Point mutations in an antibody Fv directed at a phage tail protein

The surface that the starting antibody Fv covered on its target, a phage tail protein, comprised a helix bearing leucines and arginines and a nearby loop containing a tryptophan and several acidic residues. All structures and binding outcomes described here were computed predictions, and none was measured.

Target sequence: MTIFFSPTTGAFYDDAFWEAPLPDDAVEISAEDHAALLEAASTGKVIQAGPDGAPVAVDAPTPPIVTLAALARRRRDLEVDRLRWLIERHRDEIALGLTTTLTPEDFTLVLQHLQALRDVPEQPGFPEQIDWPELPPELLPAAA

Starting Fv: VH: EVQLLESGGDLIQPGGSLRLSCAASGVTVSSYDMSWVRQAPGKGLEWVSIIRRRGSTVYADSVKGRFTISRDNSKNTLYLQMHSLRAEDTAVYYCARDNNLLGMDVWGKGTTVTVSS VL: DIVMTQSPSFLSASVGDRVTITCRASQGIDIFLAWYQQKPGKAPKLLIQAAQFLHSGVPSRFSGSGSGTEFTLTISSLQPEDFATYYCQQDFILPWTFGQGTKVEIK

Modelled complex:
Amino acid sequence: MTIFFSPTTGAFYDDAFWEAPLPDDAVEISAEDHAALLEAASTGKVIQAGPDGAPVAVDAPTPPIVTLAALARRRRDLEVDRLRWLIERHRDEIALGLTTTLTPEDFTLVLQHLQALRDVPEQPGFPEQIDWPELPPELLPAAA
Amino acid sequence: EVQLLESGGDLIQPGGSLRLSCAASGVTVSSYDMSWVRQAPGKGLEWVSIIRRRGSTVYADSVKGRFTISRDNSKNTLYLQMHSLRAEDTAVYYCARDNNLLGMDVWGKGTTVTVSS
Amino acid sequence: DIVMTQSPSFLSASVGDRVTITCRASQGIDIFLAWYQQKPGKAPKLLIQAAQFLHSGVPSRFSGSGSGTEFTLTISSLQPEDFATYYCQQDFILPWTFGQGTKVEIK
Repeated sequence: MTIFFSPTTGAFYDDAFWEAPLPDDAVEISAEDHAALLEAASTGKVIQAGPDGAPVAVDAPTPPIVTLAALARRRRDLEVDRLRWLIERHRDEIALGLTTTLTPEDFTLVLQHLQALRDVPEQPGFPEQIDWPELPPELLPAAA
Repeated sequence: EVQLLESGGDLIQPGGSLRLSCAASGVTVSSYDMSWVRQAPGKGLEWVSIIRRRGSTVYADSVKGRFTISRDNSKNTLYLQMHSLRAEDTAVYYCARDNNLLGMDVWGKGTTVTVSS
Repeated sequence: DIVMTQSPSFLSASVGDRVTITCRASQGIDIFLAWYQQKPGKAPKLLIQAAQFLHSGVPSRFSGSGSGTEFTLTISSLQPEDFATYYCQQDFILPWTFGQGTKVEIK
């Protein structure tokens, strides 16, 4: 397995699995450098050609990605709305002196989930790379 | 640019095990949610499993407890470990990149799993 | 699970025809629906995301519309390369689910 990088395409090529001709400008990189660059990318960095054509990990640029952001905010708002009735029910049950449907621990998870949803736009990779919050399935509203 | 290549599909007897691999090029698998989707011969598409960017996993009910999705970030490779295979698991298996849960915008070419006695 | 139902399952049409495929969700999914094209022996190709937004490189003869539970994919003037199977898929709530597919064949 030999790994190449093309400065023109900005991509890595693994010649063990790739049948097409490599780009003319492809340069070999070590397995160690490839792994380090992939690790950097997992933290939100972008891989691009450096001044000498070798790949480097840099911070993501400020992009014109308003449409992706709008779709992400729409999904976040819908997820928040799905949870509001759980919160309202729990508070109503307490006010009426009823045994609550959610345990105090599960209610805390719902509130933490809500806060994580509100914080989605503040994630370092937003909106191109989003870690969507997850709630245990048993706490989600039943499908209507 | 971005390419996914599956491998590891084979002919196997019921009850057997296989591990599928999905090698990625031009994309970092740990930066996106990644899914396996399968298609039985002459049938439609069925989502199988997802590994989320932060590493949590979700499975279709039909495979839960028998299949495990994973990835090796240092090799930029997604895996599907399959156990207790059944005839109904016979399909072409695709790996796919999920674009922020807005559709699967990159697909591999597929690898064929045949479960037959 | 959200059930996705496509109509029709099969469609015979001529080059130049306007083709409409519908997809119904068993519950509200807002706009979070994708459309895919698949040719025999090939992987699916994303056409439309979020009900109406064409994926990069998709010809403008493809369009999508709908929200809630009712969605349509339209091909304004069918071309020879458009004879394929089309799938809708909801990406609102896991597990992701696909419609059963609509095969578009030449008349």

Residues were numbered sequentially along each chain, without an antibody numbering scheme. Those labelled heavy or light belong to the Fv, and all others to the target. Each candidate carried one mutation and was compared with the reference, the best design up to that point.

Relative to the starting Fv, light Phe32Ile sharply lowered predicted affinity. The phenylalanine, in CDR-L1, had rested against Arg74, Arg75 and Leu78 of the target helix, whereas the mutant could not be placed reliably on the target. A shorter, branched side chain was probably a poor substitute for a flat ring lying along arginine side chains.

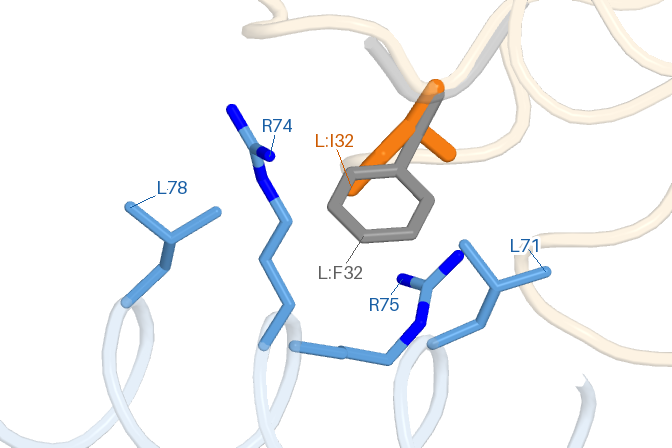
Light Phe32Ile is overlaid on the earlier pose, with the old side chain in gray, the new one in orange and target Leu71, Arg74, Arg75 and Leu78 in blue. These views use one predicted model apiece and draw its polar contacts as dashes; the description keeps to bonds found in a majority of the models.

Light Asp30Glu was predicted to leave the Fv binding much less tightly. This CDR-L1 aspartate had formed a salt bridge with target Arg74 and touched Leu78, but glutamate yielded no dependable model of the complex. Because the charge was conserved, the result suggested that the reach of the carboxylate mattered.

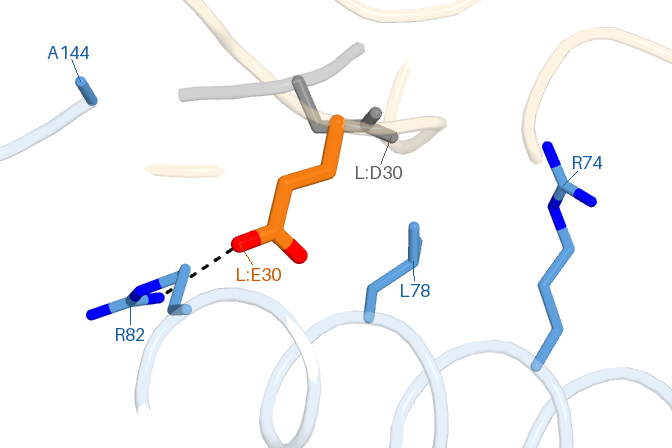
Light Asp30Glu is shown with target Arg74, Leu78, Arg82 and Ala144.

The light Phe92Trp mutation helped predicted binding, and this candidate became the reference. The CDR-L3 residue kept its backbone hydrogen bond to target Arg75, while its packing spread from Leu78 alone to include Arg75, Glu79 and Arg82. The larger indole ring appeared to cover enough additional helix to outweigh a lost contact between light Phe32 and target Leu78.

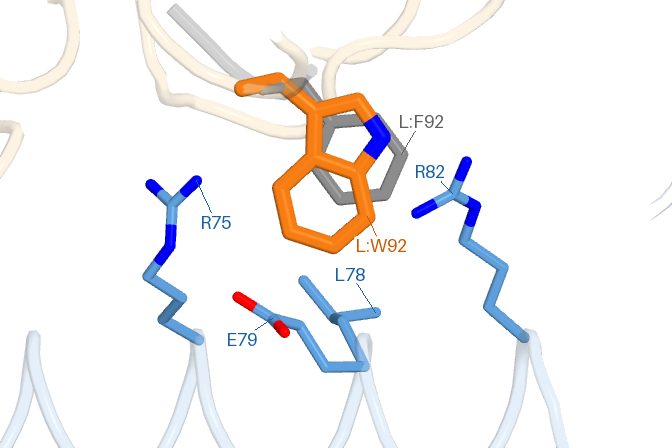
Light Phe92Trp is shown with target Arg75, Leu78, Glu79 and Arg82.

Between the reference and the light Gln27Phe candidate, neither emerged as the better predicted binder. The CDR-L1 glutamine had made no consistent contact, while phenylalanine reached target Ala143 and Ala144. These residues end the target chain and may have been too mobile to provide a useful anchor.

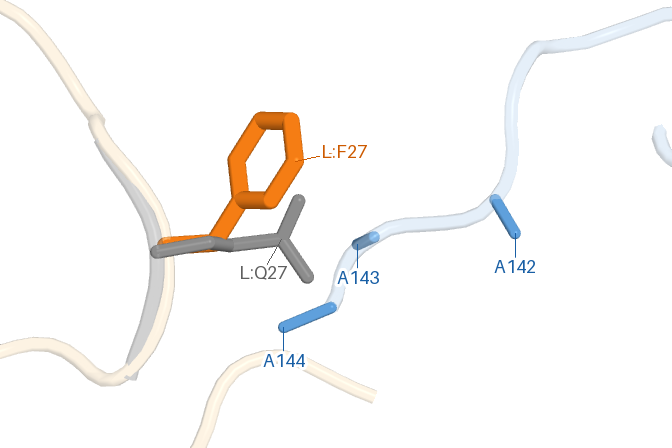
Light Gln27Phe is shown in the candidate's pose with target Ala142, Ala143 and Ala144.

With the reference as the baseline, light Phe32Leu greatly reduced computed affinity. Leucine contacted target Leu71 in place of Arg75, and the Fv shifted. Heavy Asn100 exchanged its hydrogen bond to the target Glu128 backbone for one to Arg75, heavy Ser56 went from hydrogen bonding to merely touching target Glu134, and heavy Leu101 left target Trp132, although light Ile31 gained contact with target Leu71. Together with the isoleucine result, this implied that light position 32 needed an aromatic ring as well as hydrophobicity.

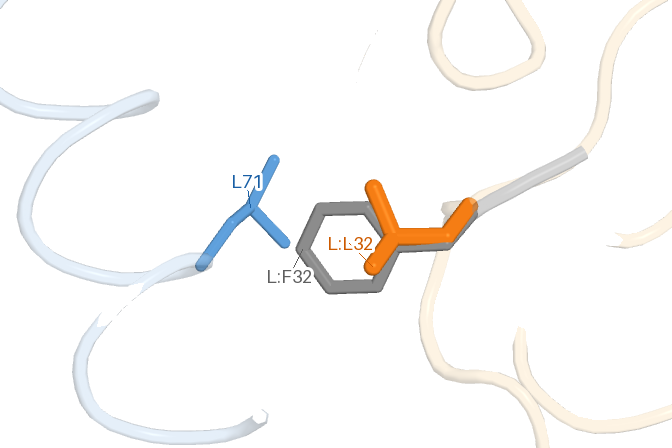
Light Phe32Leu is shown in the candidate's pose with target Leu71.

With light Ile31Asp, the Fv was expected to bind far less tightly. The CDR-L1 isoleucine had lain against target Arg74, and no trustworthy placement was found for the mutant. An acid might seem a natural partner for arginine, but this position probably relied on nonpolar contact, with light Asp30 already supplying the countercharge.

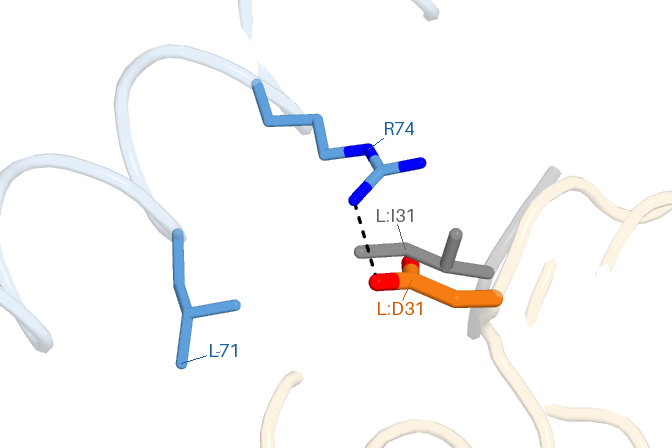
Light Ile31Asp is shown with target Leu71 and Arg74.

The heavy Ser31Asp mutation was roughly neutral for modelled binding. Although the Fv moved, both serine and aspartate only grazed target Gln129. This CDR-H1 position seemed too peripheral for the added charge to matter.

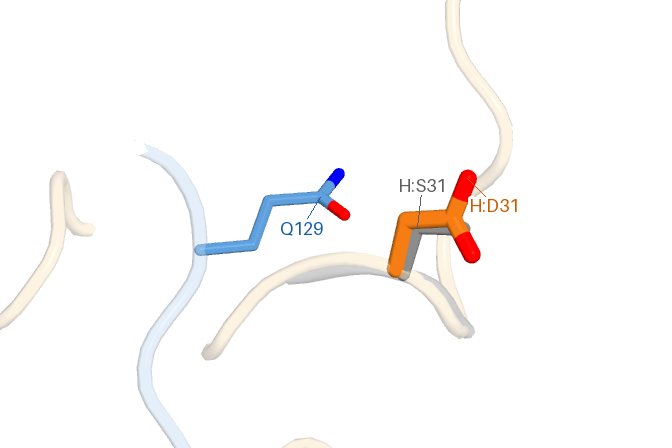
Heavy Ser31Asp is shown in the candidate's pose with target Gln129.

Neither the reference nor the heavy Arg53Leu candidate was clearly the stronger binder in the predictions. Leucine at this CDR-H2 position preserved contact with target Asp131 but gave up the salt bridge. That ion pair may have contributed little, as is common where water competes for both charges.

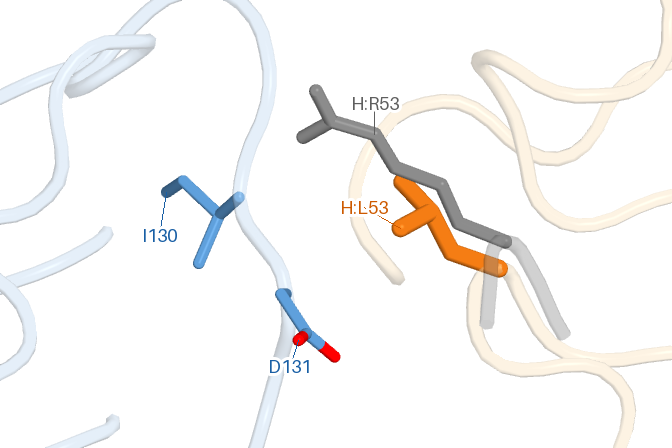
Heavy Arg53Leu is shown in the candidate's pose with target Ile130 and Asp131.

Against the reference, light Ile93Lys caused a large fall in predicted affinity. The CDR-L3 isoleucine had packed against target Arg82, which lysine scarcely reached, and the Fv settled differently, with light Phe32 gaining contact with target Arg74. Lost packing and repulsion between positive charges were plausible causes.

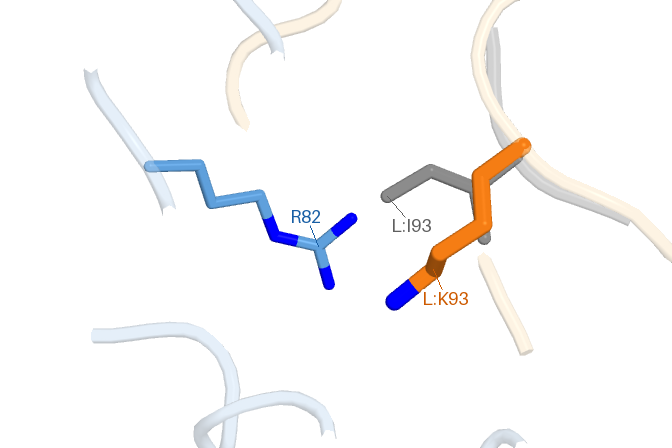
Light Ile93Lys is shown in the candidate's pose with target Arg82.

Light Asp91Asn was predicted to tighten binding and was carried forward alongside light Trp92. This CDR-L3 residue made the same backbone hydrogen bond to target Arg75 before and after. The differences lay at heavy Asn100 in CDR-H3, which released its hydrogen bonds to the backbone of target Glu128 and Ile130, bonded to Arg75 through its own backbone, and packed against Arg75 and Trp132. Removing the charge thus appeared to act indirectly, by letting CDR-H3 seat differently.

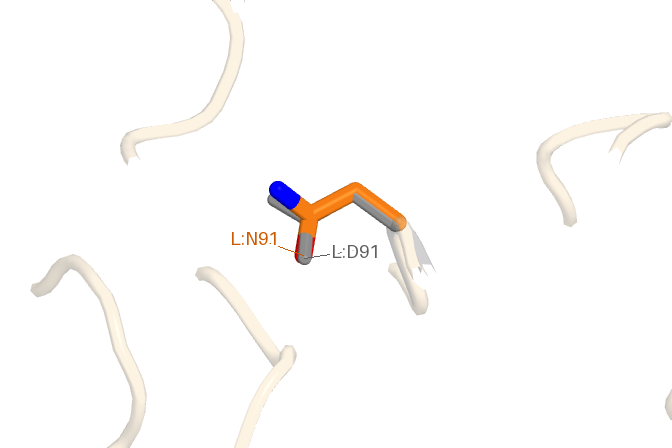
Light Asp91Asn is shown in the candidate's pose, with no target residue near enough to be drawn.

The heavy Leu101Phe mutation hurt computed binding. Both side chains at this CDR-H3 position contacted target Leu71, Ala72, Arg75 and Trp132. However, the adjacent heavy Asn100 lost its packing and backbone hydrogen bond with target Arg75, forming a different hydrogen bond to it instead. The bulkier ring may have displaced the loop, at a cost that renewed contact between light Phe32 and target Leu78 did not repay.

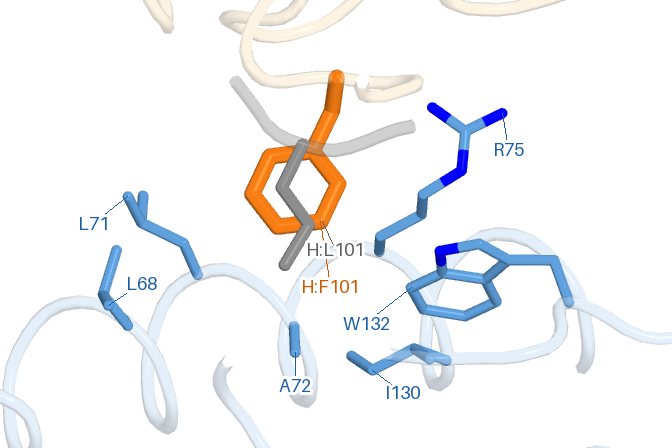
Heavy Leu101Phe is shown with target Leu68, Leu71, Ala72, Arg75, Ile130 and Trp132.

When light Gln27Phe was tried on the updated reference, neither design was predicted to bind appreciably better than the other. The pose shifted, and phenylalanine again met target Ala143 and Ala144 where glutamine had lacked a stable partner. This reinforced the inference that the chain end offered little.

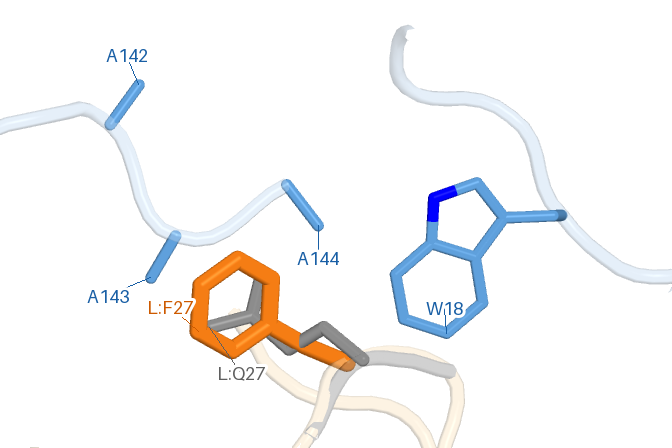
Light Gln27Phe is shown in the candidate's pose with target Trp18, Ala142, Ala143 and Ala144.

Heavy Arg53Val kept predicted affinity near that of the reference. The salt bridge to target Asp131 disappeared, and valine made no lasting contact of its own. As with leucine, the result suggested that this arginine was dispensable, although it remained in the reference.

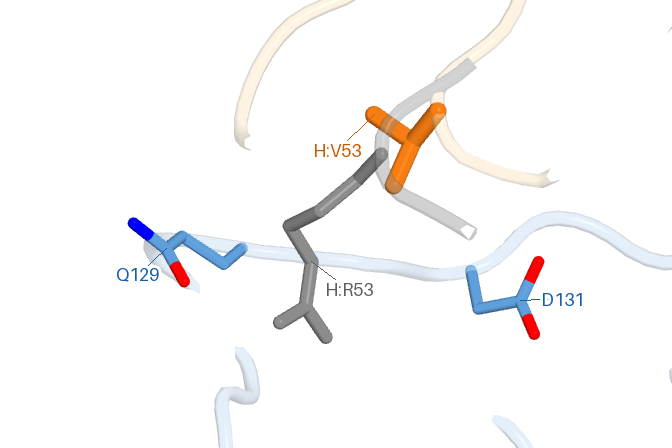
Heavy Arg53Val is shown with target Gln129 and Asp131.

Light Phe53Gln left the Fv binding more tightly in the model and was adopted into the reference. The CDR-L2 phenylalanine had leaned on target Thr67, whereas glutamine formed a hydrogen bond to the backbone of Val66, just before the helix. The Fv also moved, bringing heavy Leu101 against target Leu68. An amide probably suited this loop because its backbone had polar groups available that a phenyl ring could not satisfy.

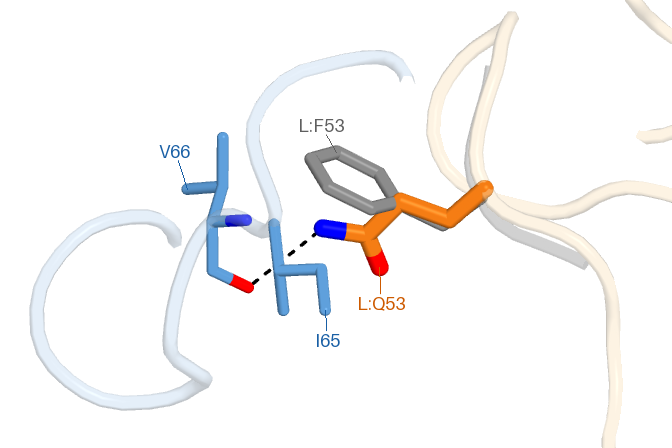
Light Phe53Gln is shown in the candidate's pose with target Ile65 and Val66.

Of the reference and the heavy Arg52Lys candidate, neither had a clear advantage in predicted binding. The CDR-H2 arginine had only brushed target Trp132 and Glu134, while lysine, in an altered pose, packed against Glu134 and formed a salt bridge with it. The contacts did not explain why this brought no gain.

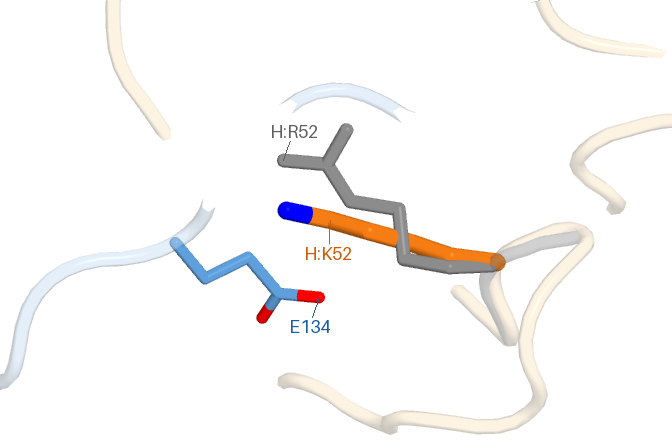
Heavy Arg52Lys is shown in the candidate's pose with target Glu134.

Heavy Leu102Ile held computed affinity at about the reference level. The CDR-H3 leucine had sat against target Leu68, while isoleucine made only glancing contact with Leu68 and Leu71. A new hydrogen bond from heavy Arg54 to the target Asp131 backbone may have offset the looser packing.

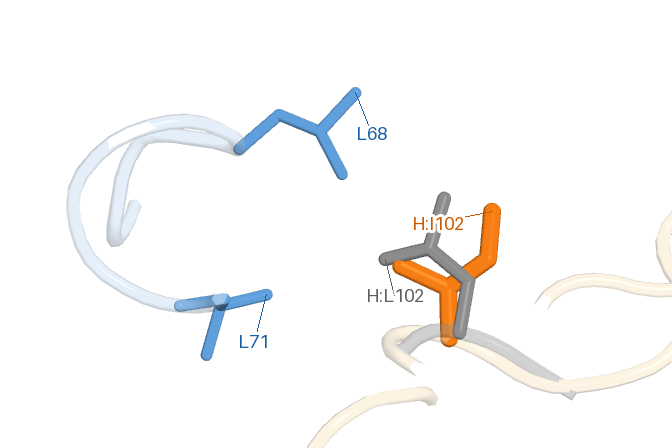
Heavy Leu102Ile is shown with target Leu68 and Leu71.

Heavy Asn100Asp substantially lowered predicted affinity relative to the reference. The asparagine had packed against target Arg75 and Trp132 and formed hydrogen bonds with both, but the mutant gave no credible bound arrangement. Since the side chains are nearly the same shape, the likely cause was the cost of burying a charge or the loss of the amide's hydrogen bond donor.

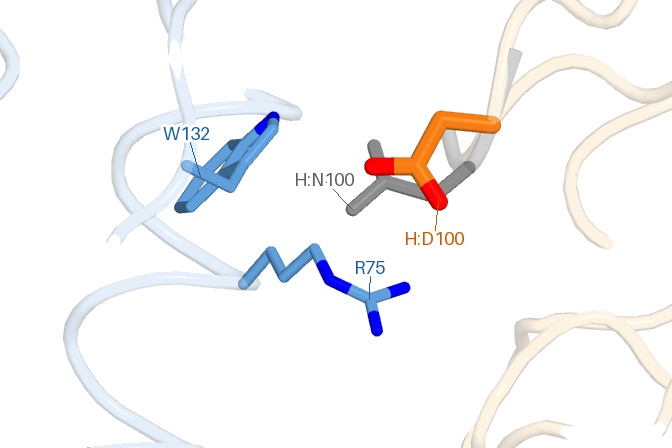
Heavy Asn100Asp is overlaid on the earlier pose with target Arg75 and Trp132.

The best design overall combined light Phe92Trp, light Asp91Asn and light Phe53Gln with an unchanged heavy chain. Its interface was modelled with confidence, and it was predicted to bind far better than the starting Fv.

Final Fv: VH: EVQLLESGGDLIQPGGSLRLSCAASGVTVSSYDMSWVRQAPGKGLEWVSIIRRRGSTVYADSVKGRFTISRDNSKNTLYLQMHSLRAEDTAVYYCARDNNLLGMDVWGKGTTVTVSS VL: DIVMTQSPSFLSASVGDRVTITCRASQGIDIFLAWYQQKPGKAPKLLIQAAQQLHSGVPSRFSGSGSGTEFTLTISSLQPEDFATYYCQQNWILPWTFGQGTKVEIK

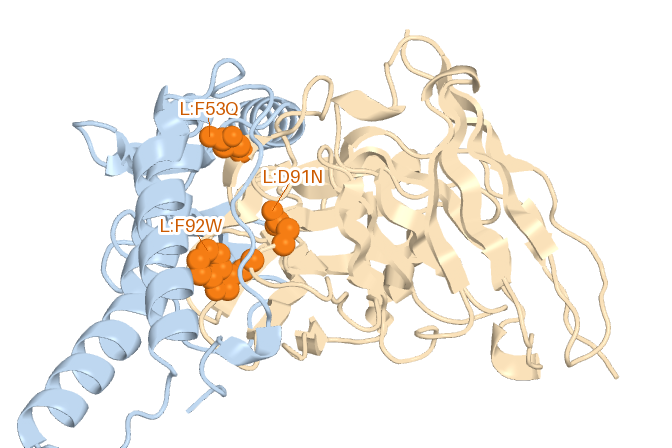
The whole final complex is shown with the target in pale blue, the Fv in pale orange and the side chains that differ from the start as orange spheres.

Overall, the predictions favored an interface centered on the target helix around Arg75 and the nearby Trp132. They preferred aromatic rings against the helix (light Phe32 and light Trp92), aliphatic side chains against its arginines (light Ile31 and light Ile93), a short acid at light position 30 for target Arg74, and leucine at heavy position 101 between helix and loop. Neutral amides were favored at light position 91 and heavy position 100 near target Arg75, and at light position 53 beside the target Val66 backbone. Mutations facing target Gln129, Asp131, Glu134 or the chain end made little difference. The predictions argued against aliphatic replacements for light Phe32, a longer acid at light position 30, a bulky ring at heavy position 101 and a positive charge facing target Arg82. Despite the arginines on this surface, they also disfavored aspartate at light positions 31 and 91 and heavy position 100.